# Antibody substitutions against a Thalassotalea DUF4177 protein

The target is a DUF4177 domain-containing protein from Thalassotalea, or possibly one domain of it.

Target sequence (residues cited without a prefix): MAATWQYKTLRFDKKQFISGRLDLSLLDDKLNAYGEMGWELVSLDTNSSVFGTDIAAVAVFKRLTT

Starting antibody Fv (heavy chain H: and light chain L:, each numbered sequentially): VH: QVQLVQSGAEVKKPGSSVKVSCKASGGSFRNHPVSWVRQAPGQGLEWMGWILPVNGNTNYAQKFQGRVIITADESSNTAYMELNSLKSEDTAVYYCAKTDYQEDKDDDEVIIFRLGIWGQGTMVTVSS VL: DIVLTQTPLSLPVSLGDQASISCRSSQSLLNKFASKNLHWYLQKPGQSPKLLIYKVSSRASGVPDRFSGSGSGTDFTLKISRVEAEDLGVYFCSQYLVGGPTTFGAGTKLELK

Backbone model:
């Protein structure tokens, strides 16, 4: 029997107030929350502004269809 | 709609173990963590840990680490909580609860976790 | 671990009274998922706990609008605008941090004078 997968895309753009960089601690919390519900991270990529700063992270998750 | 049905009351001696079952009916808890929460007579609620049945991952409260084993049998929609080395202070009603989650569509930074469905409770009495 | 302190532990009321129950966290919940994972449960005598309020202020299905929740940071409140007999029991606040434990307040017993 072949497994079937659900996919979900998450865009994360929250910044730390002082540094203006993506808030990686909050991103970790969100990734782990998805993990606790059975989502497996497939990829995590960042988008950058024309000035080279990261604007957002885009995560793709998968989970077995029940 | 899912219902959680727990195994019957048990009387145990100090030093022994107990294993309480929690069966989901009318649905599945495959991708929803199942928590165990206990309540000593006249006392408040104490979270013991959870299991994610689909992959067997667990998280235990520090107080119970080393004494509690939470397992699941996905084929039977049943979760189990085993508590070892019982003492009189382990006398309590033991509840299972299915975790529901809700993605906050308008605020994508938040996932809501709540204990939405509770079993009827299992009284475990530890006495000499 | 986050400690939740409920006050009062016992709240005697007459039917029709307004009731207010406080839950204070040992850490601010503003900067974490935990602020959205502050919930209230009601345990009626002889019954399992039931979800009453989730996400600080959202009523669970079937919960009358006389129940309201509010708060942020460290201070959270559950209010009942007019207490009815079916509202008697023990109220627990709870919080959840991802990867960490769920914790509960000690409970507030709402009881008749």

All structures and binding outcomes here are predicted by computer, not measured in an experiment.

## L:glycine 99 to leucine

What does a leucine do here in CDR-L3?

Prediction: The candidate ranks better than the start and becomes the running best. The starting antibody has no reliable placement on the target. Now L:Leu99 rests against Asn32, and its backbone hydrogen-bonds to Glu36, both on a target helix. Leucine adds surface and is less flexible than glycine, which may help the loop settle there.

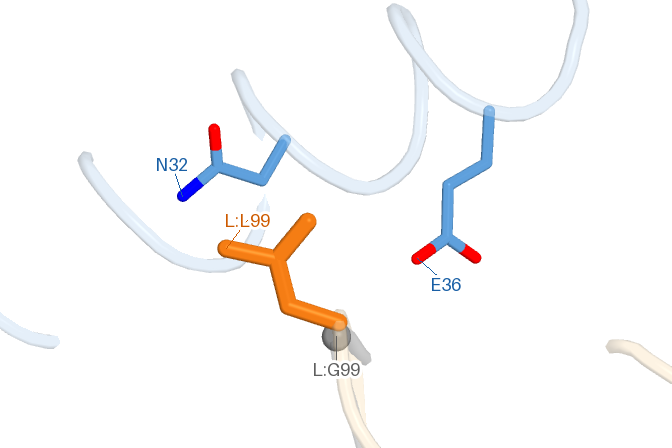
L:glycine 99 to leucine near Asn32 and Glu36, with the old side chain gray, the new one orange and target residues blue. Here and below, any dashes link polar atoms that lie close in one sampled model; only those that persist from model to model count as bonds in the text.

## H:asparagine 31 to tyrosine, H:glutamate 109 to glycine, L:phenylalanine 33 to tyrosine, L:leucine 38 to phenylalanine

How do these substitutions in CDR-H1, CDR-H3 and CDR-L1 fare together?

Prediction: They are expected to enhance affinity, and all four enter the running best. H:Tyr31 keeps the asparagine's contact with Arg63 and adds a hydrogen bond to the Leu64 backbone on the same target strand. H:Glu109 lay against Phe12 and Lys14, whereas the glycine hydrogen-bonds to Lys30 through its backbone.

L:Tyr33 covers Leu26, Asp29, Lys30 and Ala33 as phenylalanine did, and neither residue at L:38 makes lasting target contact. Elsewhere, H:Glu103 switches its salt bridge from Lys8 to Lys30, and L:Val98 leaves Asp29. The new hydrogen bonds may help, but the gain belongs to the set.

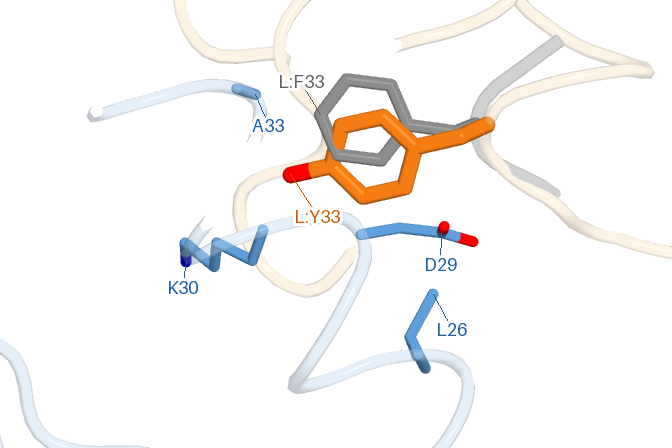
L:phenylalanine 33 to tyrosine, shown with Leu26, Asp29, Lys30 and Ala33.

## H:isoleucine 111 to threonine, H:phenylalanine 113 to leucine, L:phenylalanine 38 to leucine, L:leucine 99 to glycine

What follows from two smaller CDR-H3 side chains and two light-chain reversions?

Prediction: The candidate ranks far worse and is dropped. No dependable complex emerges. In the running best, H:Ile111 and H:Phe113 together cover Ala33, Tyr34, Glu36 and Met37. Shrinking both while removing L:Leu99 probably leaves too little nonpolar surface against the helix.

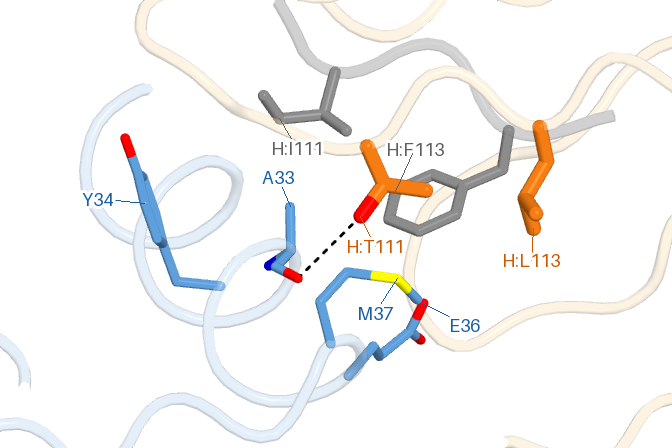
H:isoleucine 111 to threonine and H:phenylalanine 113 to leucine, with Ala33, Tyr34, Glu36 and Met37.

## H:arginine 30 to threonine, H:leucine 52 to glycine

How does the antibody respond to shorter residues in CDR-H1 and CDR-H2?

Prediction: This pair is predicted to impair binding and is not kept. H:Arg30 reached the Thr65 backbone with a hydrogen bond, while threonine only grazes Thr66. Glycine gives up the light contact of H:Leu52 with Gly35 through Gly38. H:Pro53 gains contact with Met37, and H:Val54 with Gly38 and Arg63, apparently without compensating.

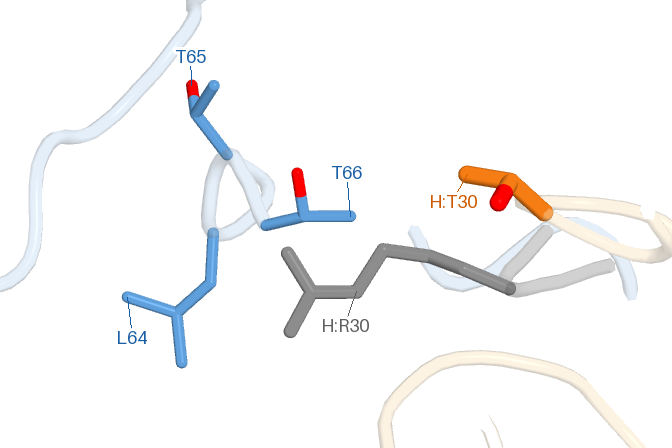
H:arginine 30 to threonine beside Leu64, Thr65 and Thr66.

## H:tyrosine 31 to proline, L:leucine 99 to serine

What happens with proline in CDR-H1 and serine in CDR-L3?

Prediction: A large reduction in affinity is expected, so the running best stands. The antibody can no longer be placed with confidence. Proline lacks the reach of H:Tyr31 toward Arg63 and Leu64, and serine offers Asn32 less surface than leucine. Either loss could contribute.

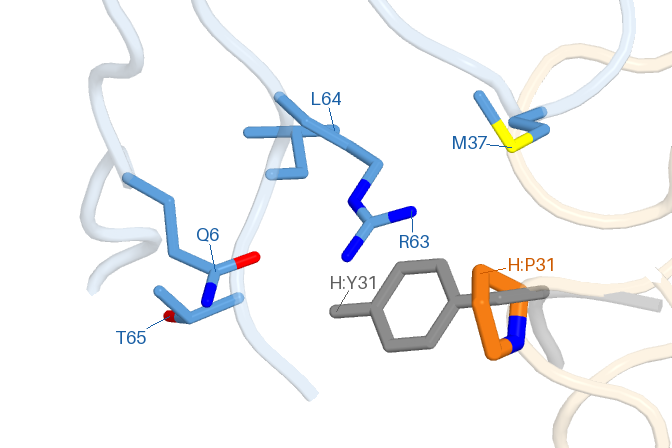
H:tyrosine 31 to proline, with Gln6, Met37, Arg63, Leu64 and Thr65.

## H:aspartate 108 to threonine

What does a neutral residue do at this CDR-H3 position?

Prediction: It ranks worse, and aspartate stays. H:Asp108 lay against Lys14 in a target loop, formed a salt bridge with it, and hydrogen-bonded through its backbone to Lys30. Threonine merely brushes Lys14. Losing these polar links probably outweighs a new contact between H:Leu52 and Met37.

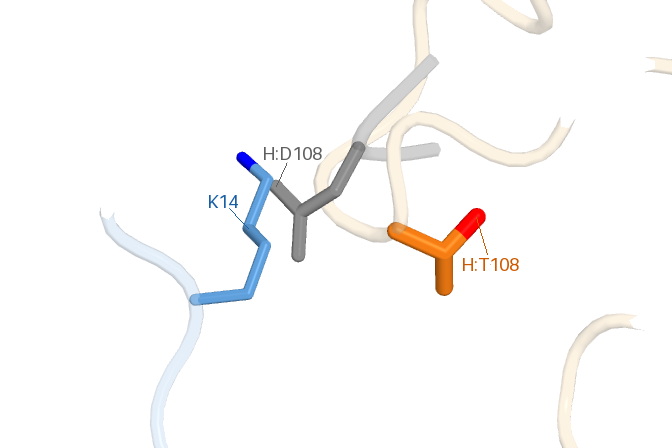
H:aspartate 108 to threonine next to Lys14.

## H:tyrosine 31 to threonine

How does a smaller hydroxyl-bearing residue compare in CDR-H1?

Prediction: Threonine is predicted to impair binding greatly and is discarded. It scarcely reaches Arg63, which the tyrosine lay against, and the hydrogen bond to the Leu64 backbone disappears. H:Phe113 also loses Glu36, although H:Leu52 gains Met37. A hydroxyl alone seems insufficient without the ring's length and surface.

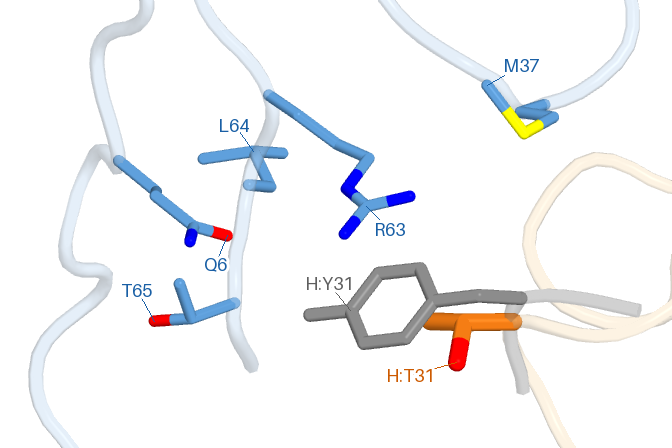
H:tyrosine 31 to threonine among Gln6, Met37, Arg63, Leu64 and Thr65.

## H:tyrosine 101 to histidine, L:valine 98 to proline

What comes of this pair in CDR-H3 and CDR-L3?

Prediction: The pair is expected to reduce affinity and is left behind. Histidine contacts Met37 as tyrosine did, and proline meets Asn32 and Ala33 as valine did. The contacts do not explain the decline.

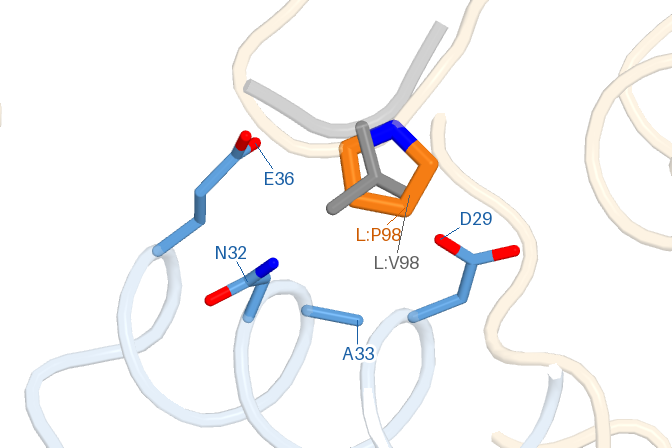
L:valine 98 to proline, with Asp29, Asn32, Ala33 and Glu36.

## H:tyrosine 31 to alanine, H:tyrosine 101 to arginine, H:isoleucine 111 to leucine, L:leucine 99 to arginine

How does a candidate with two new arginines, an alanine and a leucine perform?

Prediction: It ranks far worse, leaving the running best unchanged. Its binding arrangement is unresolved. Alanine removes the ring that met Arg63, the arginines put charges where neutral residues met Met37 and Asn32, and leucine alters the branching against Ala33, Tyr34 and Met37. Their separate effects are unknown.

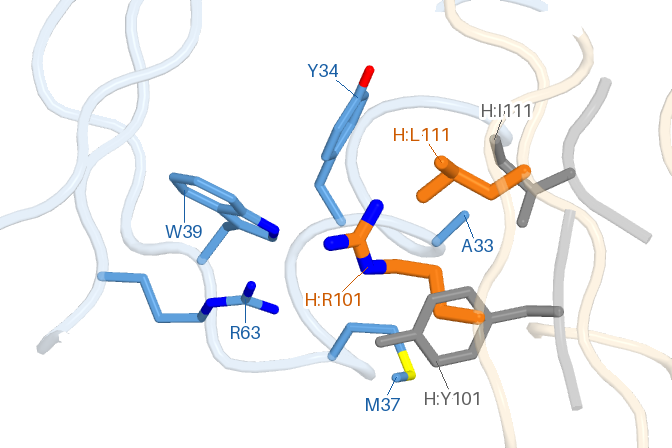
H:isoleucine 111 to leucine and H:tyrosine 101 to arginine, with Ala33, Tyr34, Met37, Trp39 and Arg63.

## H:tyrosine 101 to glutamine, H:glutamate 103 to leucine

What is the effect of these two CDR-H3 substitutions?

Prediction: Binding is predicted to be severely impaired, and neither is retained. No trustworthy placement remains. Glutamine replaces an aromatic ring against Met37, a favorable partner for methionine, and leucine cannot form the salt bridge H:Glu103 made with Lys30. Both changes plausibly matter.

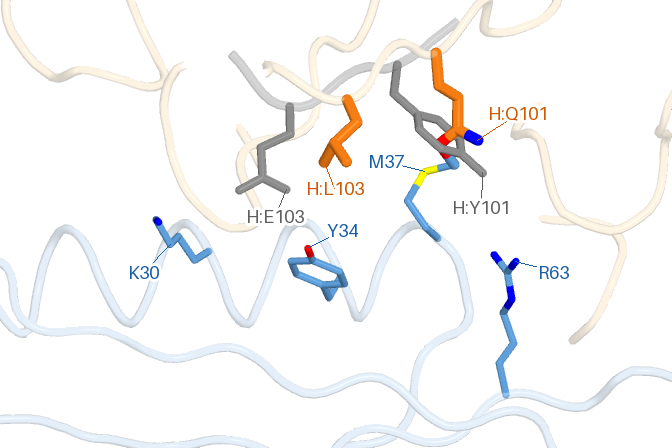
H:tyrosine 101 to glutamine and H:glutamate 103 to leucine, with Lys30, Tyr34, Met37 and Arg63.

## H:asparagine 57 to arginine, H:glutamine 102 to leucine

What do an arginine in CDR-H2 and a leucine in CDR-H3 bring?

Prediction: They are predicted to improve binding, and this candidate becomes the running best. Neither original residue touched the target consistently, nor does H:Leu102. H:Arg57 just reaches Gly35 and Glu36, while H:Leu52 now rests on Glu36 and H:Arg30 loses its hydrogen bond to Thr65. Positive charge near Glu36 may help, but no salt bridge appears, and neither substitution can be credited alone.

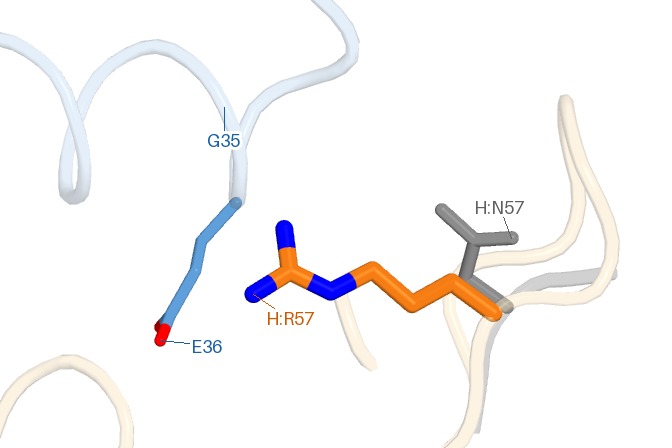
H:asparagine 57 to arginine near Gly35 and Glu36.

## H:phenylalanine 113 to leucine

How does an aliphatic side chain compare with the ring at this CDR-H3 position?

Prediction: Leucine ranks far worse, so phenylalanine remains. The ring spanned Ala33, Glu36 and Met37, whereas leucine only skims the first two. H:Ile111 also shifts from Met37 to Lys30, and H:Pro33 and L:Tyr96 gain packing against Glu36. The ring's breadth, and not just its hydrophobicity, appears to seat the loop over Met37.

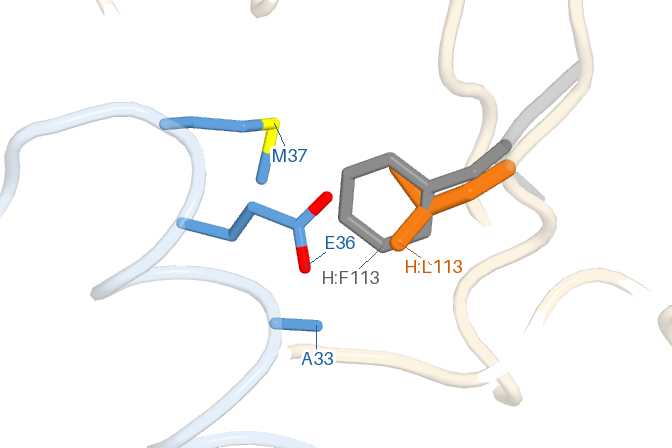
H:phenylalanine 113 to leucine, with Ala33, Glu36 and Met37.

## H:glutamate 103 to tyrosine

What results from exchanging this CDR-H3 acid for an aromatic residue?

Prediction: The exchange is expected to reduce affinity and is not adopted. Tyrosine lies against Tyr34, but the glutamate's salt bridge to Lys30 is gone, and H:Asp108 no longer leans on Lys14. Pairing with the lysine seems more valuable than added aromatic contact.

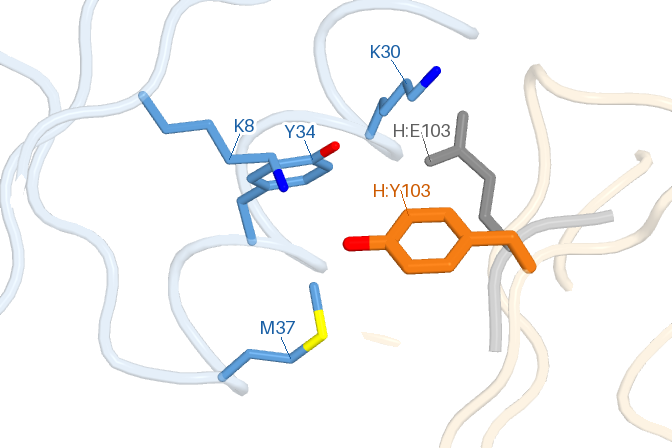
H:glutamate 103 to tyrosine, with Lys8, Lys30, Tyr34 and Met37.

## L:tyrosine 96 to methionine

What does methionine do at this CDR-L3 position?

Prediction: It is predicted to impair binding substantially, and tyrosine is kept. L:Tyr96 hydrogen-bonded to Glu36, but methionine has no hydroxyl and makes no persistent target contact. H:Leu52 loses Glu36 and L:Tyr33 loses Ala33, while H:Tyr31 gains packing on Leu64 and L:Leu99 on Glu36. The tyrosine may help align the wider interface.

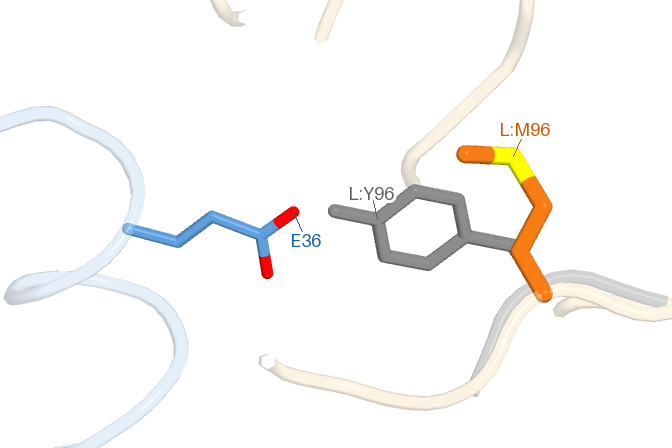
L:tyrosine 96 to methionine beside Glu36.

## H:tryptophan 50 to asparagine, H:leucine 52 to histidine, H:glutamate 103 to aspartate, H:isoleucine 111 to glutamate

How do these polar replacements in CDR-H2 and CDR-H3 fare?

Prediction: The candidate ranks far worse and is set aside. The modelled complex is too uncertain to assign contacts. H:Trp50 and H:Leu52 had both rested on Glu36, and aspartate has less reach toward Lys30. Placing a charge where H:Ile111 met Ala33, Tyr34 and Met37 is probably costly too, though that substitution is not isolated.

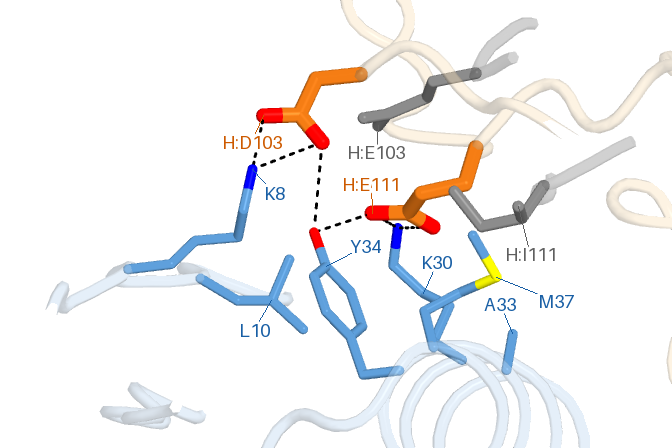
H:isoleucine 111 to glutamate and H:glutamate 103 to aspartate, with Lys8, Leu10, Lys30, Ala33, Tyr34 and Met37.

## H:leucine 52 to tyrosine, H:tyrosine 101 to leucine, L:tyrosine 33 to glutamate, L:valine 98 to isoleucine

What happens when CDR-H2, CDR-H3, CDR-L1 and CDR-L3 change at once?

Prediction: Affinity is expected to be sharply reduced, and the running best holds. No convincing placement is found. The set adds bulk where H:Leu52 met Glu36 and L:Val98 met Asn32 and Ala33, and removes the ring against Met37. Glutamate also replaces the broad contact of L:Tyr33 with a charge that Asp29 might repel. Any of these could contribute.

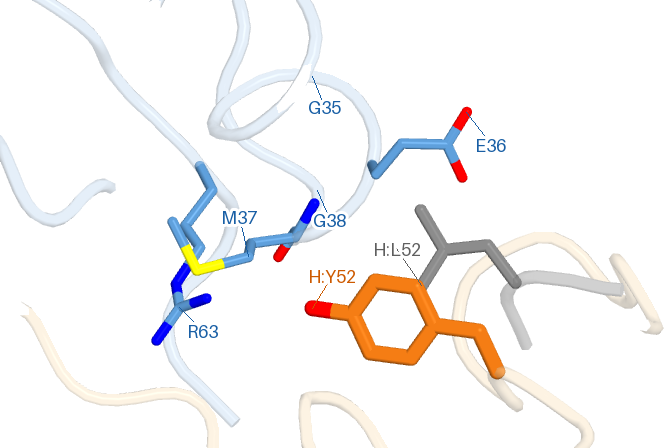
H:leucine 52 to tyrosine, with Gly35, Glu36, Met37, Gly38 and Arg63.

## H:arginine 30 to glycine, L:alanine 34 to glycine, L:phenylalanine 38 to leucine, L:leucine 99 to glycine

What is the result of three glycines and a leucine across CDR-H1, CDR-L1 and CDR-L3?

Prediction: This candidate ranks far worse and is not carried forward. Its position on the target is uncertain. H:Arg30 only brushed Leu64 through Thr66, and L:Ala34 and L:Phe38 had no stable target contact. Losing L:Leu99, with its links to Asn32 and Glu36, is a likely contributor, although extra glycines may also loosen the loops.

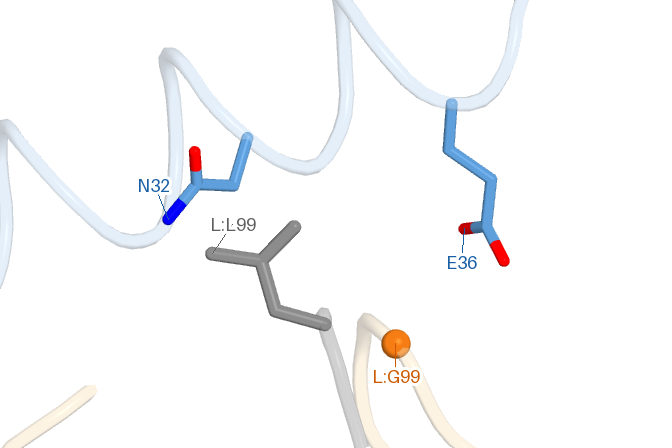
L:leucine 99 to glycine, with Asn32 and Glu36.

## The resulting design

The overall best carries H:Tyr31, H:Arg57, H:Leu102, H:Gly109, L:Tyr33, L:Phe38 and L:Leu99. It ranks far better than the start, with moderate confidence in its predicted interface.

Final sequence: VH: QVQLVQSGAEVKKPGSSVKVSCKASGGSFRYHPVSWVRQAPGQGLEWMGWILPVNGRTNYAQKFQGRVIITADESSNTAYMELNSLKSEDTAVYYCAKTDYLEDKDDDGVIIFRLGIWGQGTMVTVSS VL: DIVLTQTPLSLPVSLGDQASISCRSSQSLLNKYASKNFHWYLQKPGQSPKLLIYKVSSRASGVPDRFSGSGSGTDFTLKISRVEAEDLGVYFCSQYLVLGPTTFGAGTKLELK

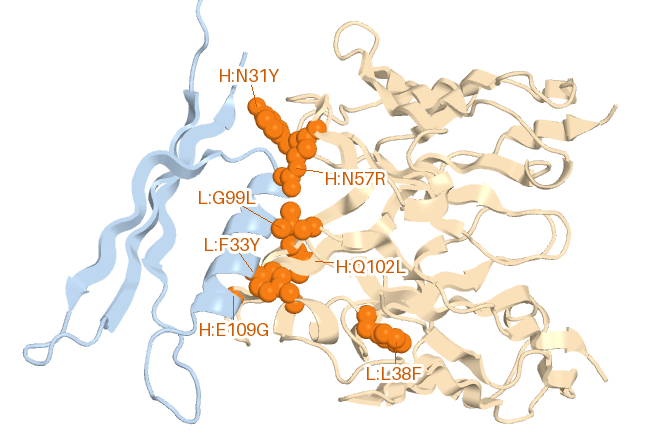
The whole final complex, with the target pale blue, the antibody pale orange and side chains that differ from the start as orange spheres.

## What this target wants from a binder

The predictions favor broad coverage of the helical surface from Leu26 to Met37. Aromatic H:Tyr101 and H:Phe113 and branched H:Ile111 meet Met37, while L:Tyr33, L:Val98 and L:Leu99 cover the stretch from Leu26 to Ala33. Single substitutions support the ring at H:113 and leucine over glycine at L:99. Evidence for the others comes only from combinations.

Polar partners complete the modelled fit. Glu36 takes hydrogen bonds from L:Tyr96 and the L:Leu99 backbone, flanked by H:Trp50 and H:Leu52. Lys30 pairs with acidic H:Glu103 and the H:Gly109 backbone, and Asp29 with L:Asn31. Beyond the helix, the predictions favor aspartate at H:108 beside Lys14, and a long tyrosine at H:31 reaching Arg63 and the Leu64 backbone.

They argue against shrinking H:Tyr31 or H:Phe113, replacing L:Tyr96 with a side chain that cannot donate a hydrogen bond, or neutralizing H:Glu103 or H:Asp108. More tentatively, they discourage charged residues at the positions that cover Ala33 and Met37.